# Editing a nanobody against a Kre9/Knh1-like domain protein

The target is a yeast cell wall synthesis Kre9/Knh1-like N-terminal domain-containing protein from Fomitopsidaceae.

Target sequence: MPYYSLLCLILTLANALTLDTPSTAWEVGDNTTVNWSSTSEDPSTFALQLYEIYYNQLYTVSDDVATSLGSLTFPVPVVSQGSAWTLRAVNASDTTQAPYAQSGVFGIWAI

Starting nanobody, numbered sequentially along the chain: DVQLVESGGGLVQPGGSLRLSCAASESPISPFPMAWYRQGPGEQRELVAVISTSGRTYYADSVKGRFTISRDNAKNMVYLLMSNLRPEDTAVYYCNRYRGGPWGQGTQVTVSS

The predicted pose of the binder on its target:
Amino acid sequence: MPYYSLLCLILTLANALTLDTPSTAWEVGDNTTVNWSSTSEDPSTFALQLYEIYYNQLYTVSDDVATSLGSLTFPVPVVSQGSAWTLRAVNASDTTQAPYAQSGVFGIWAI
Amino acid sequence: DVQLVESGGGLVQPGGSLRLSCAASESPISPFPMAWYRQGPGEQRELVAVISTSGRTYYADSVKGRFTISRDNAKNMVYLLMSNLRPEDTAVYYCNRYRGGPWGQGTQVTVSS
Repeated sequence: MPYYSLLCLILTLANALTLDTPSTAWEVGDNTTVNWSSTSEDPSTFALQLYEIYYNQLYTVSDDVATSLGSLTFPVPVVSQGSAWTLRAVNASDTTQAPYAQSGVFGIWAI
Repeated sequence: DVQLVESGGGLVQPGGSLRLSCAASESPISPFPMAWYRQGPGEQRELVAVISTSGRTYYADSVKGRFTISRDNAKNMVYLLMSNLRPEDTAVYYCNRYRGGPWGQGTQVTVSS
């Protein structure tokens, strides 16, 4: 066998951290719970953010979330209404880095 | 973008009932709060009822207890059950996403003895 084709395993030195996408829209006035899964190789803390995709609006829920908690419950913040919000877990010390995790899109409404 | 067609309006006596339907196409309604609005003669369009994506309902004070909004996401439908109708409920009724547009033709409801 003169040659092996080396399959390039794309080893992202990736966090395994995954933020669950809310299955229902959030309503201002309610509490909501964000859930995530992680491993011991993920960062021990992260900042939890809301990011609105069309207008690039950012809201920080907490700067200092312990990854080991697995969930966080908080009041739905008063932010712009819309259907294109996403959750982000970021390095609070260096916001120029890509997020550790990002959810799919969901809605936030004040009815 | 979503296309919405209202139906089920008509002439009814005071105290009567009607069920309005809103058929959506081109886009699912499930991601959006949906609403009914109405516009009476010479009046501005006003919000009547809202149903959230989770099914929570909200009503204008003038219709609370008499009207029921509902949705069927699988059929892409929104409904308004109107009971104990009064002459002041006379209007063209429109369906839309909550805080959405553009508007369809609506469906005329006329309450008259």

All structures and effects on binding here are model predictions, and none has been measured.

1. P31→R is predicted to impair binding. The original proline, in the binder's CDR1, has no persistent contact with the target, yet with arginine the nanobody cannot be placed reliably. Lost contacts do not explain this, though proline's rigid ring may help shape the loop. The starting sequence remains the working design.

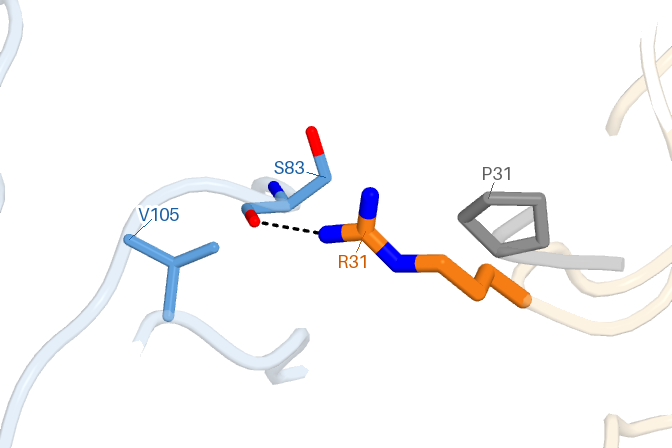
P31→R near target S83 and V105, with the old side chain in gray, the new one in orange and target residues in blue. Throughout, dashed lines are the polar contacts of just the one model drawn; the text goes by what most predictions agree on, which may be fewer bonds.

2. P31→R + T53→A + R99→K leaves predicted affinity about level. This time R31 hydrogen-bonds to the backbone of target S83 and, through its own backbone, to target W109. In CDR2, A53 rests against target A25 as threonine did, while in CDR3, K99 gives up arginine's faint contact with target Q81. Binder S30 gains hydrogen bonds to the target backbone at S23 and A25, and binder F32 meets target W109. The added edits appear to offset the cost of R31, but the candidate is not kept.

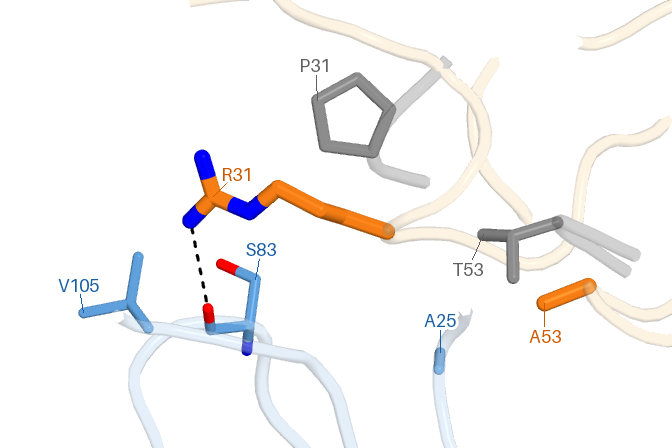
P31→R and T53→A, shown with target A25, S83 and V105.

3. With R56→L, predicted affinity falls. In the working design this CDR2 arginine forms salt bridges with target E27 and D30. Leucine has neither charge nor a hydrogen-bonding side chain to offer these carboxylates, which probably explains why the modelled complex becomes uncertain.

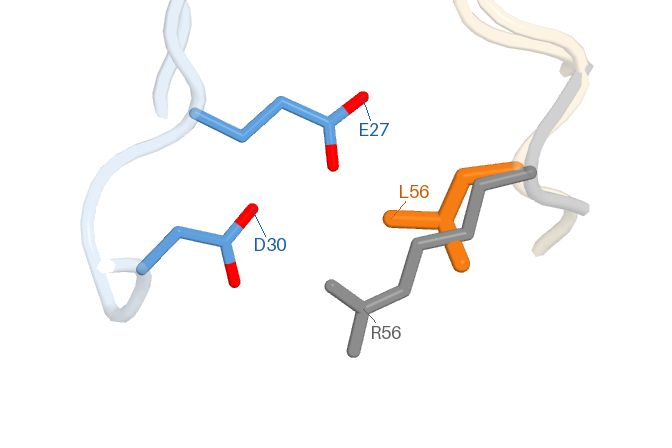
R56→L laid onto the earlier design's pose, beside target E27 and D30.

4. Y58→K + R99→K gives a predicted gain. Y58, in CDR2, hydrogen-bonds to target E27 and lies against I111. Lysine keeps the I111 contact but hydrogen-bonds to that residue's backbone instead. Binder S54 picks up a bond to E27, and binder S52 settles against E27 and I111. Position 99 only grazes target Q81 with either side chain. A flexible, positive lysine plausibly suits this acidic neighborhood, although the edits are not tested separately. Both enter the working design.

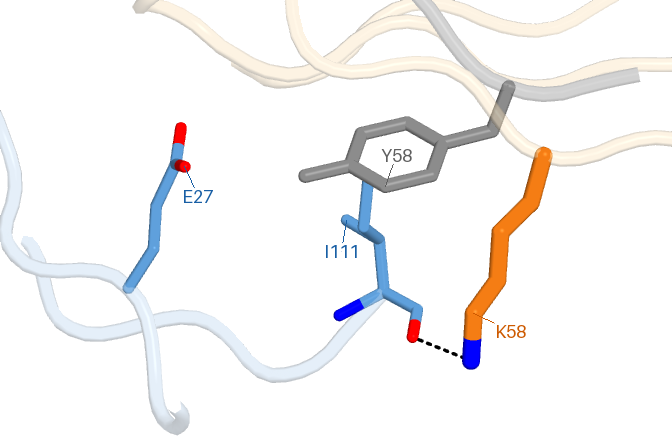
Y58→K, shown with target E27 and I111.

5. P33→W brings a large predicted loss. The compact CDR1 proline sits against target W109 and I111, whereas the tryptophan candidate has no dependable binding geometry. A bulky indole probably cannot fit where the two surfaces already meet.

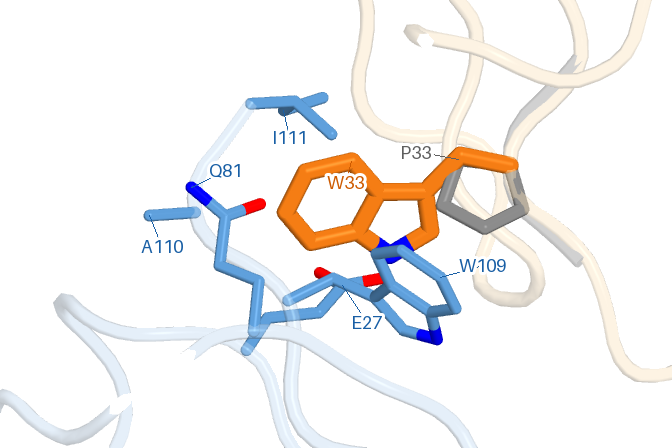
P33→W laid onto the earlier design's pose, with target E27, Q81, W109, A110 and I111.

6. Y98→L is predicted to impair binding severely. The CDR3 tyrosine lies against target I111, and replacing it leaves the model unsure where the nanobody sits. Leucine is hydrophobic but lacks the flat ring and hydroxyl, so a nonpolar side chain alone seems insufficient.

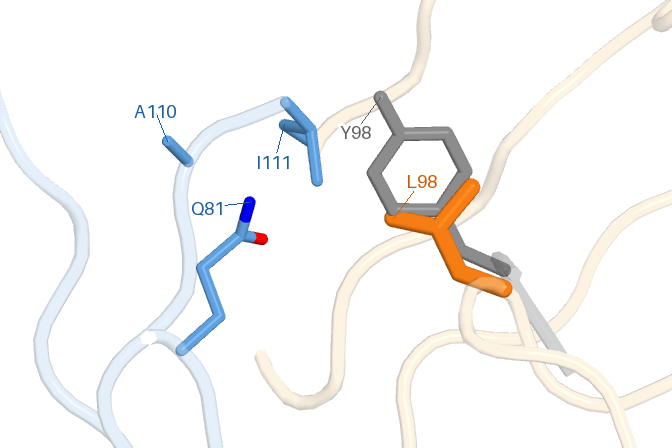
Y98→L, shown with target Q81, A110 and I111.

7. For S54→G + R56→S + K99→R, predicted affinity falls. G54 loses serine's hydrogen bonds to target E27. S56 gives up the salt bridge to target D30 and only brushes I111, and binder S52 also lets go of E27. R99 does gain a hydrogen bond to target Q81, but this apparently cannot repay the losses at the acidic patch. The working design is unchanged.

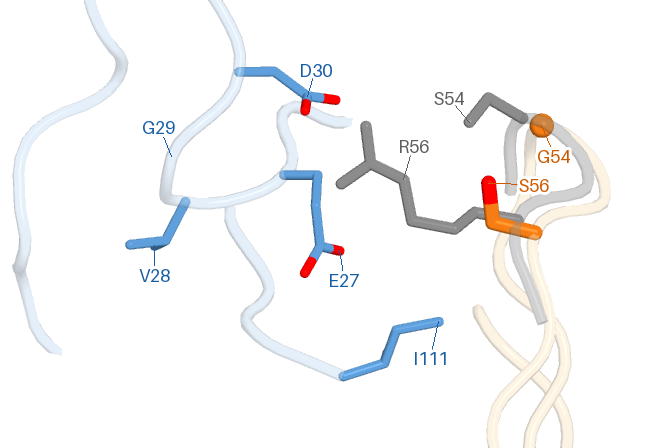
R56→S and S54→G, shown with target E27, V28, G29, D30 and I111.

8. T53→A + T57→V makes no clear difference to predicted binding. A53 retains the contact with target A25 but loses a backbone hydrogen bond to E27. V57 lightly touches target I111, where threonine had no lasting contact. Binder S52 and S54 lose their hydrogen bonds to E27, while S54 bonds to target D30 and binder R56 to the backbone of target G29. CDR2 seems to trade one polar network for a comparable one, and neither edit is kept.

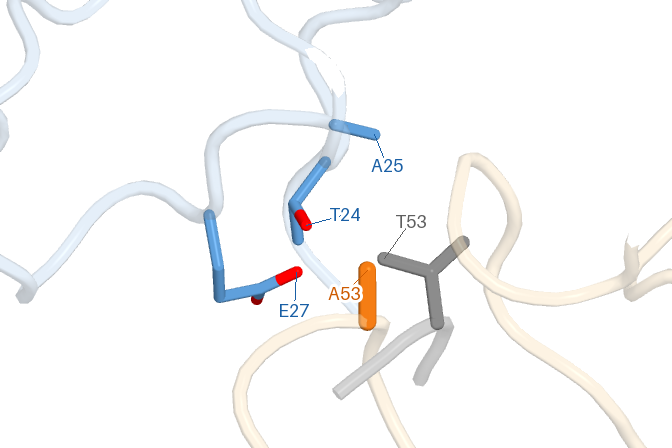
T53→A, shown with target T24, A25 and E27.

9. Y98→V causes a large predicted loss. As with leucine, no reliable arrangement of the complex emerges. Valine is shorter still and presumably cannot reproduce the way tyrosine covers target I111.

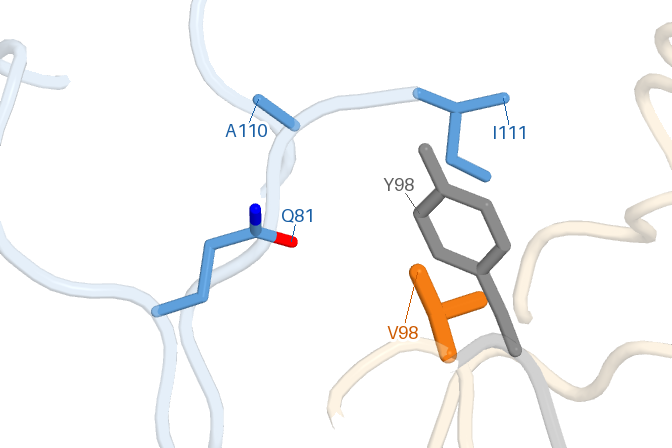
Y98→V, shown with target Q81, A110 and I111.

10. With V50→A, predicted affinity rises sharply. Both side chains at this CDR2 position touch target I111, so the visible changes lie elsewhere. Binder P31 gains a backbone-to-backbone hydrogen bond with target A25, and binder T53 meets T24 and bonds to the A25 backbone. Meanwhile binder P33 leaves I111, and binder S52 and S54 lose hydrogen bonds to target E27. This exchange does not by itself explain so large a gain, but trimming valine may make room for I111 and let the nanobody seat more comfortably. A50 joins the working design.

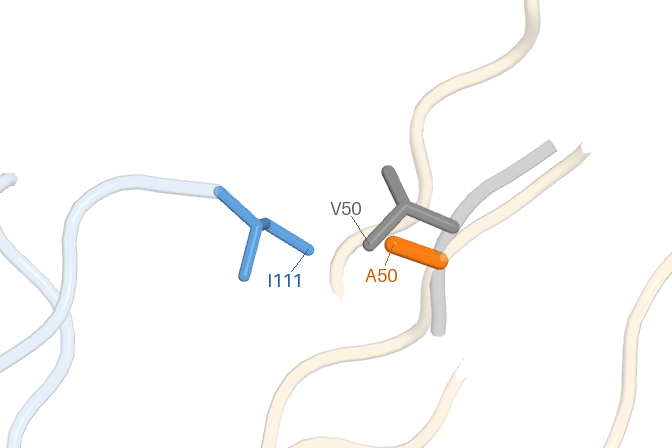
V50→A, shown with target I111.

11. S30→P + K99→Y is predicted to impair binding greatly. In the working design, binder S30 skims target T24 and K99 lies against target W109, but the candidate's placement is uncertain. Proline removes a backbone hydrogen-bond donor and restricts CDR1, while tyrosine may crowd W109. Either edit could be responsible.

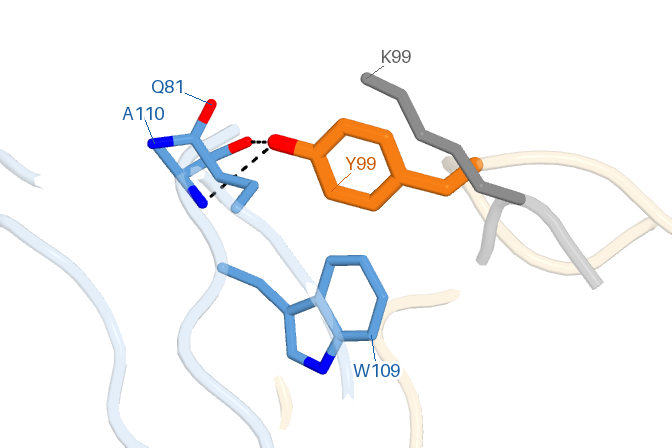
K99→Y, shown with target Q81, W109 and A110.

12. P31→R, now on the background containing A50, gives a predicted loss. Proline's backbone hydrogen bond with target A25 gives way to glancing contacts with S23, A25 and V105. Binder P33 regains target I111, but T53 loses target T24, and Y98 and K99 both lose target W109. Arginine alone seems to disturb the fit without supplying a firm interaction.

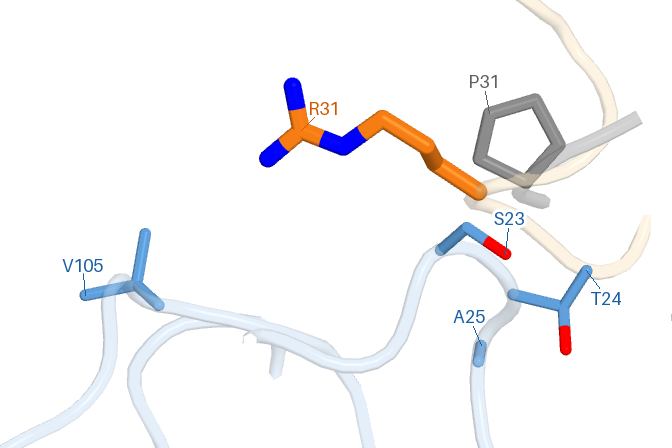
P31→R, shown with target S23, T24, A25 and V105.

13. P31→R + F32→H + T53→A is predicted to improve binding. R31 again loses the backbone bond to target A25 and only brushes S23 and A25. However, H32 rests against target W109, where phenylalanine had no stable contact, and binder S30 hydrogen-bonds to the target backbone at S23 and A25. A53 still touches A25, though threonine's hydrogen bond and T24 contact are gone. Binder P33 regains target I111, while K99 leaves W109.

Since R31 alone is unfavorable, the gain presumably depends on one or both companion edits. Histidine offers a smaller ring to lay against tryptophan, and alanine may leave room for CDR1 to approach the target backbone. All three edits pass into the working design.

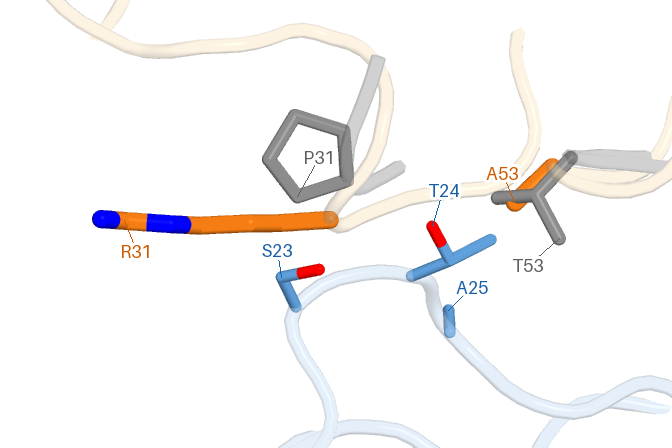
T53→A and P31→R, shown with target S23, T24 and A25.

14. With R31→V + R56→Y, predicted affinity falls steeply, and the model cannot place the nanobody with confidence. R31 has only marginal contacts with target S23 and A25. R56, by contrast, lies along target G29, bonds to its backbone and forms a salt bridge with D30. Losing that positive charge is the likelier cause, in line with the earlier edits at 56, although valine may contribute.

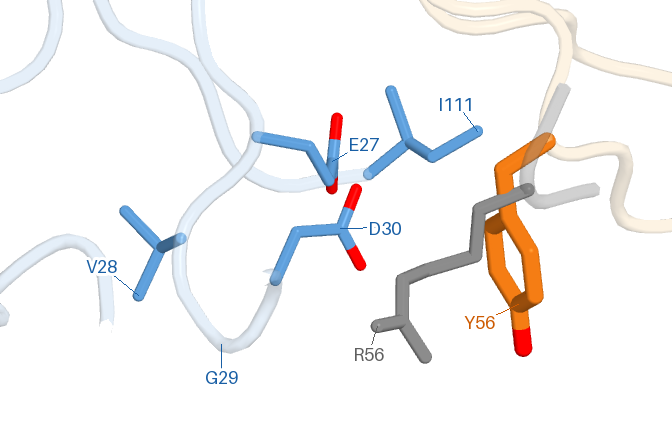
R56→Y, shown with target E27, V28, G29, D30 and I111.

15. S52→T produces a large predicted loss. Threonine touches target E27 and I111 just as serine does, but other contacts shift. Binder R56 leaves target G29 and bonds to the V28 backbone, and binder S30 loses its bond to target S23. The extra methyl group probably pushes a closely fitted interface out of alignment.

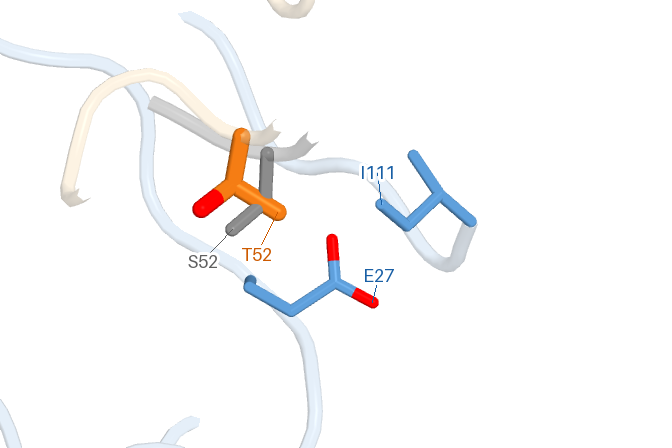
S52→T, shown with target E27 and I111.

16. S54→P + Y98→F + K99→F is predicted to impair binding severely. In the working design, S54 hydrogen-bonds to target D30, Y98 lies against target W109 and I111, and K99 grazes target Q81. The candidate has no trustworthy docked position. Proline removes the serine hydroxyl and constrains CDR2, while the phenylalanines remove a hydroxyl and a charge from CDR3. With these changes combined, it remains open whether a ring alone would suffice at 98.

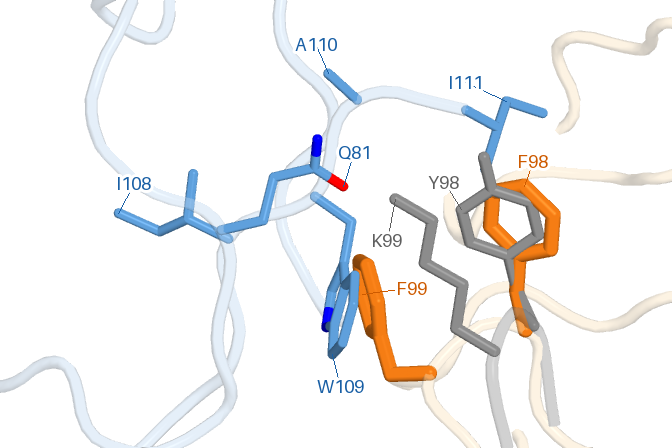
Y98→F and K99→F laid onto the earlier design's pose, with target Q81, I108, W109, A110 and I111.

17. S54→Q + R56→L + K99→R results in a large predicted loss and a poorly defined complex. The edits replace both binder side chains that engage target D30, and R56's hold on the G29 backbone goes too. R56→L is already unfavorable alone in the starting design, making it a likely contributor. Restoring arginine at 99, near target Q81, does not rescue the candidate.

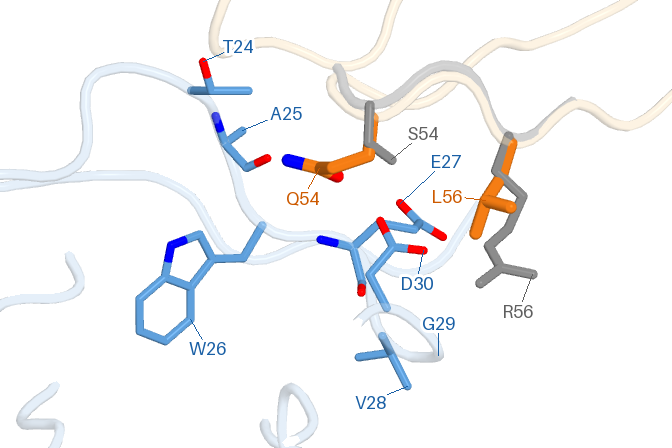
R56→L and S54→Q laid onto the earlier design's pose, with target T24, A25, W26, E27, V28, G29 and D30.

18. For S54→L + Y98→I, predicted affinity drops sharply. Leucine cannot make serine's hydrogen bond to target D30, and isoleucine removes the ring that meets target W109 and I111. No convincing complex is modelled. Earlier aliphatic replacements suggest that the edit at 98 could be enough, so the cost of L54 is unknown.

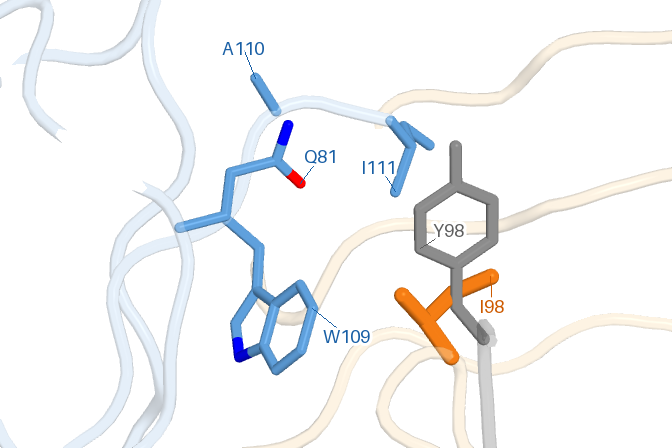
Y98→I laid onto the earlier design's pose, with target Q81, W109, A110 and I111.

19. Y98→T also brings a large predicted loss, leaving the nanobody's position unresolved. Threonine retains a hydroxyl but has neither tyrosine's reach nor its broad face to lay against target W109 and I111. Together with leucine and valine, it suggests that tyrosine's size and shape matter here.

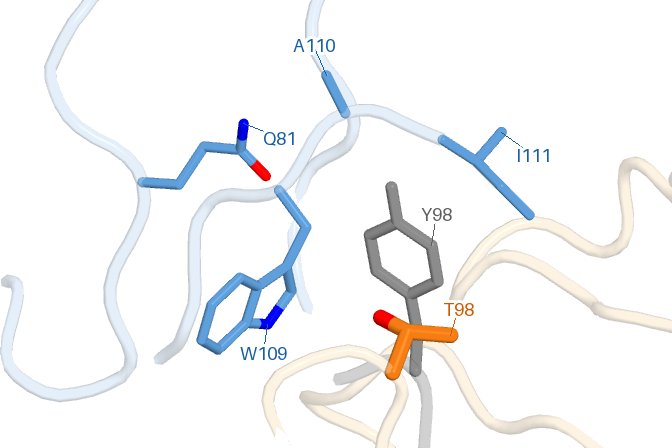
Y98→T, shown with target Q81, W109, A110 and I111.

The best design overall is candidate 13, which carries P31→R + F32→H + V50→A + T53→A + Y58→K + R99→K relative to the start. Its predicted binding is much stronger than the starting nanobody's, and its interface is modelled with confidence.

Final sequence: DVQLVESGGGLVQPGGSLRLSCAASESPISRHPMAWYRQGPGEQRELVAAISASGRTKYADSVKGRFTISRDNAKNMVYLLMSNLRPEDTAVYYCNRYKGGPWGQGTQVTVSS

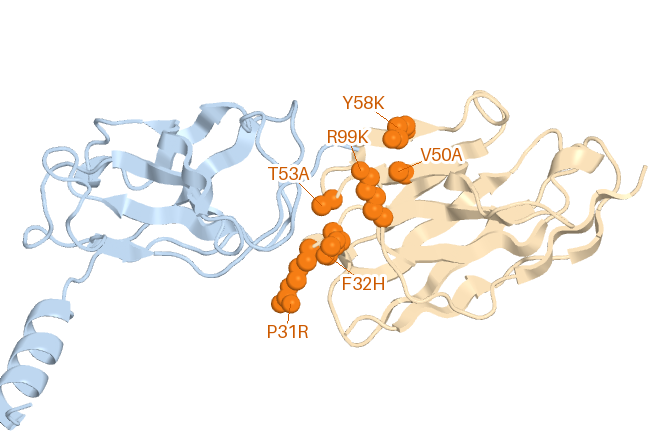
The whole final complex, with the target in pale blue, the binder in pale orange and side chains that differ from the start as orange spheres.

The predictions favor a binder that fits closely around target W109 and I111. Binder Y98 and the compact P33 meet both residues, H32 adds a ring against W109, and K58 reaches I111 and its backbone. Small side chains are preferred beside I111: alanine rather than valine at 50, and serine rather than threonine at 52.

At the target's acidic E27–D30 loop, the predictions favor positive charge and hydrogen-bond donors, with binder R56 engaging G29 and D30 and binder S54 bonding to D30. Along target S23–A25, they favor hydrogen bonds from binder S30 to the exposed backbone, with A53 alongside. R31 and K99 contribute little direct contact, and R31 is tolerated only alongside other edits.

The changes to avoid, according to the models, are replacing Y98 with a smaller nonaromatic residue, removing the charge at 56, adding bulk at 33, 50 or 52, and introducing R31 on its own.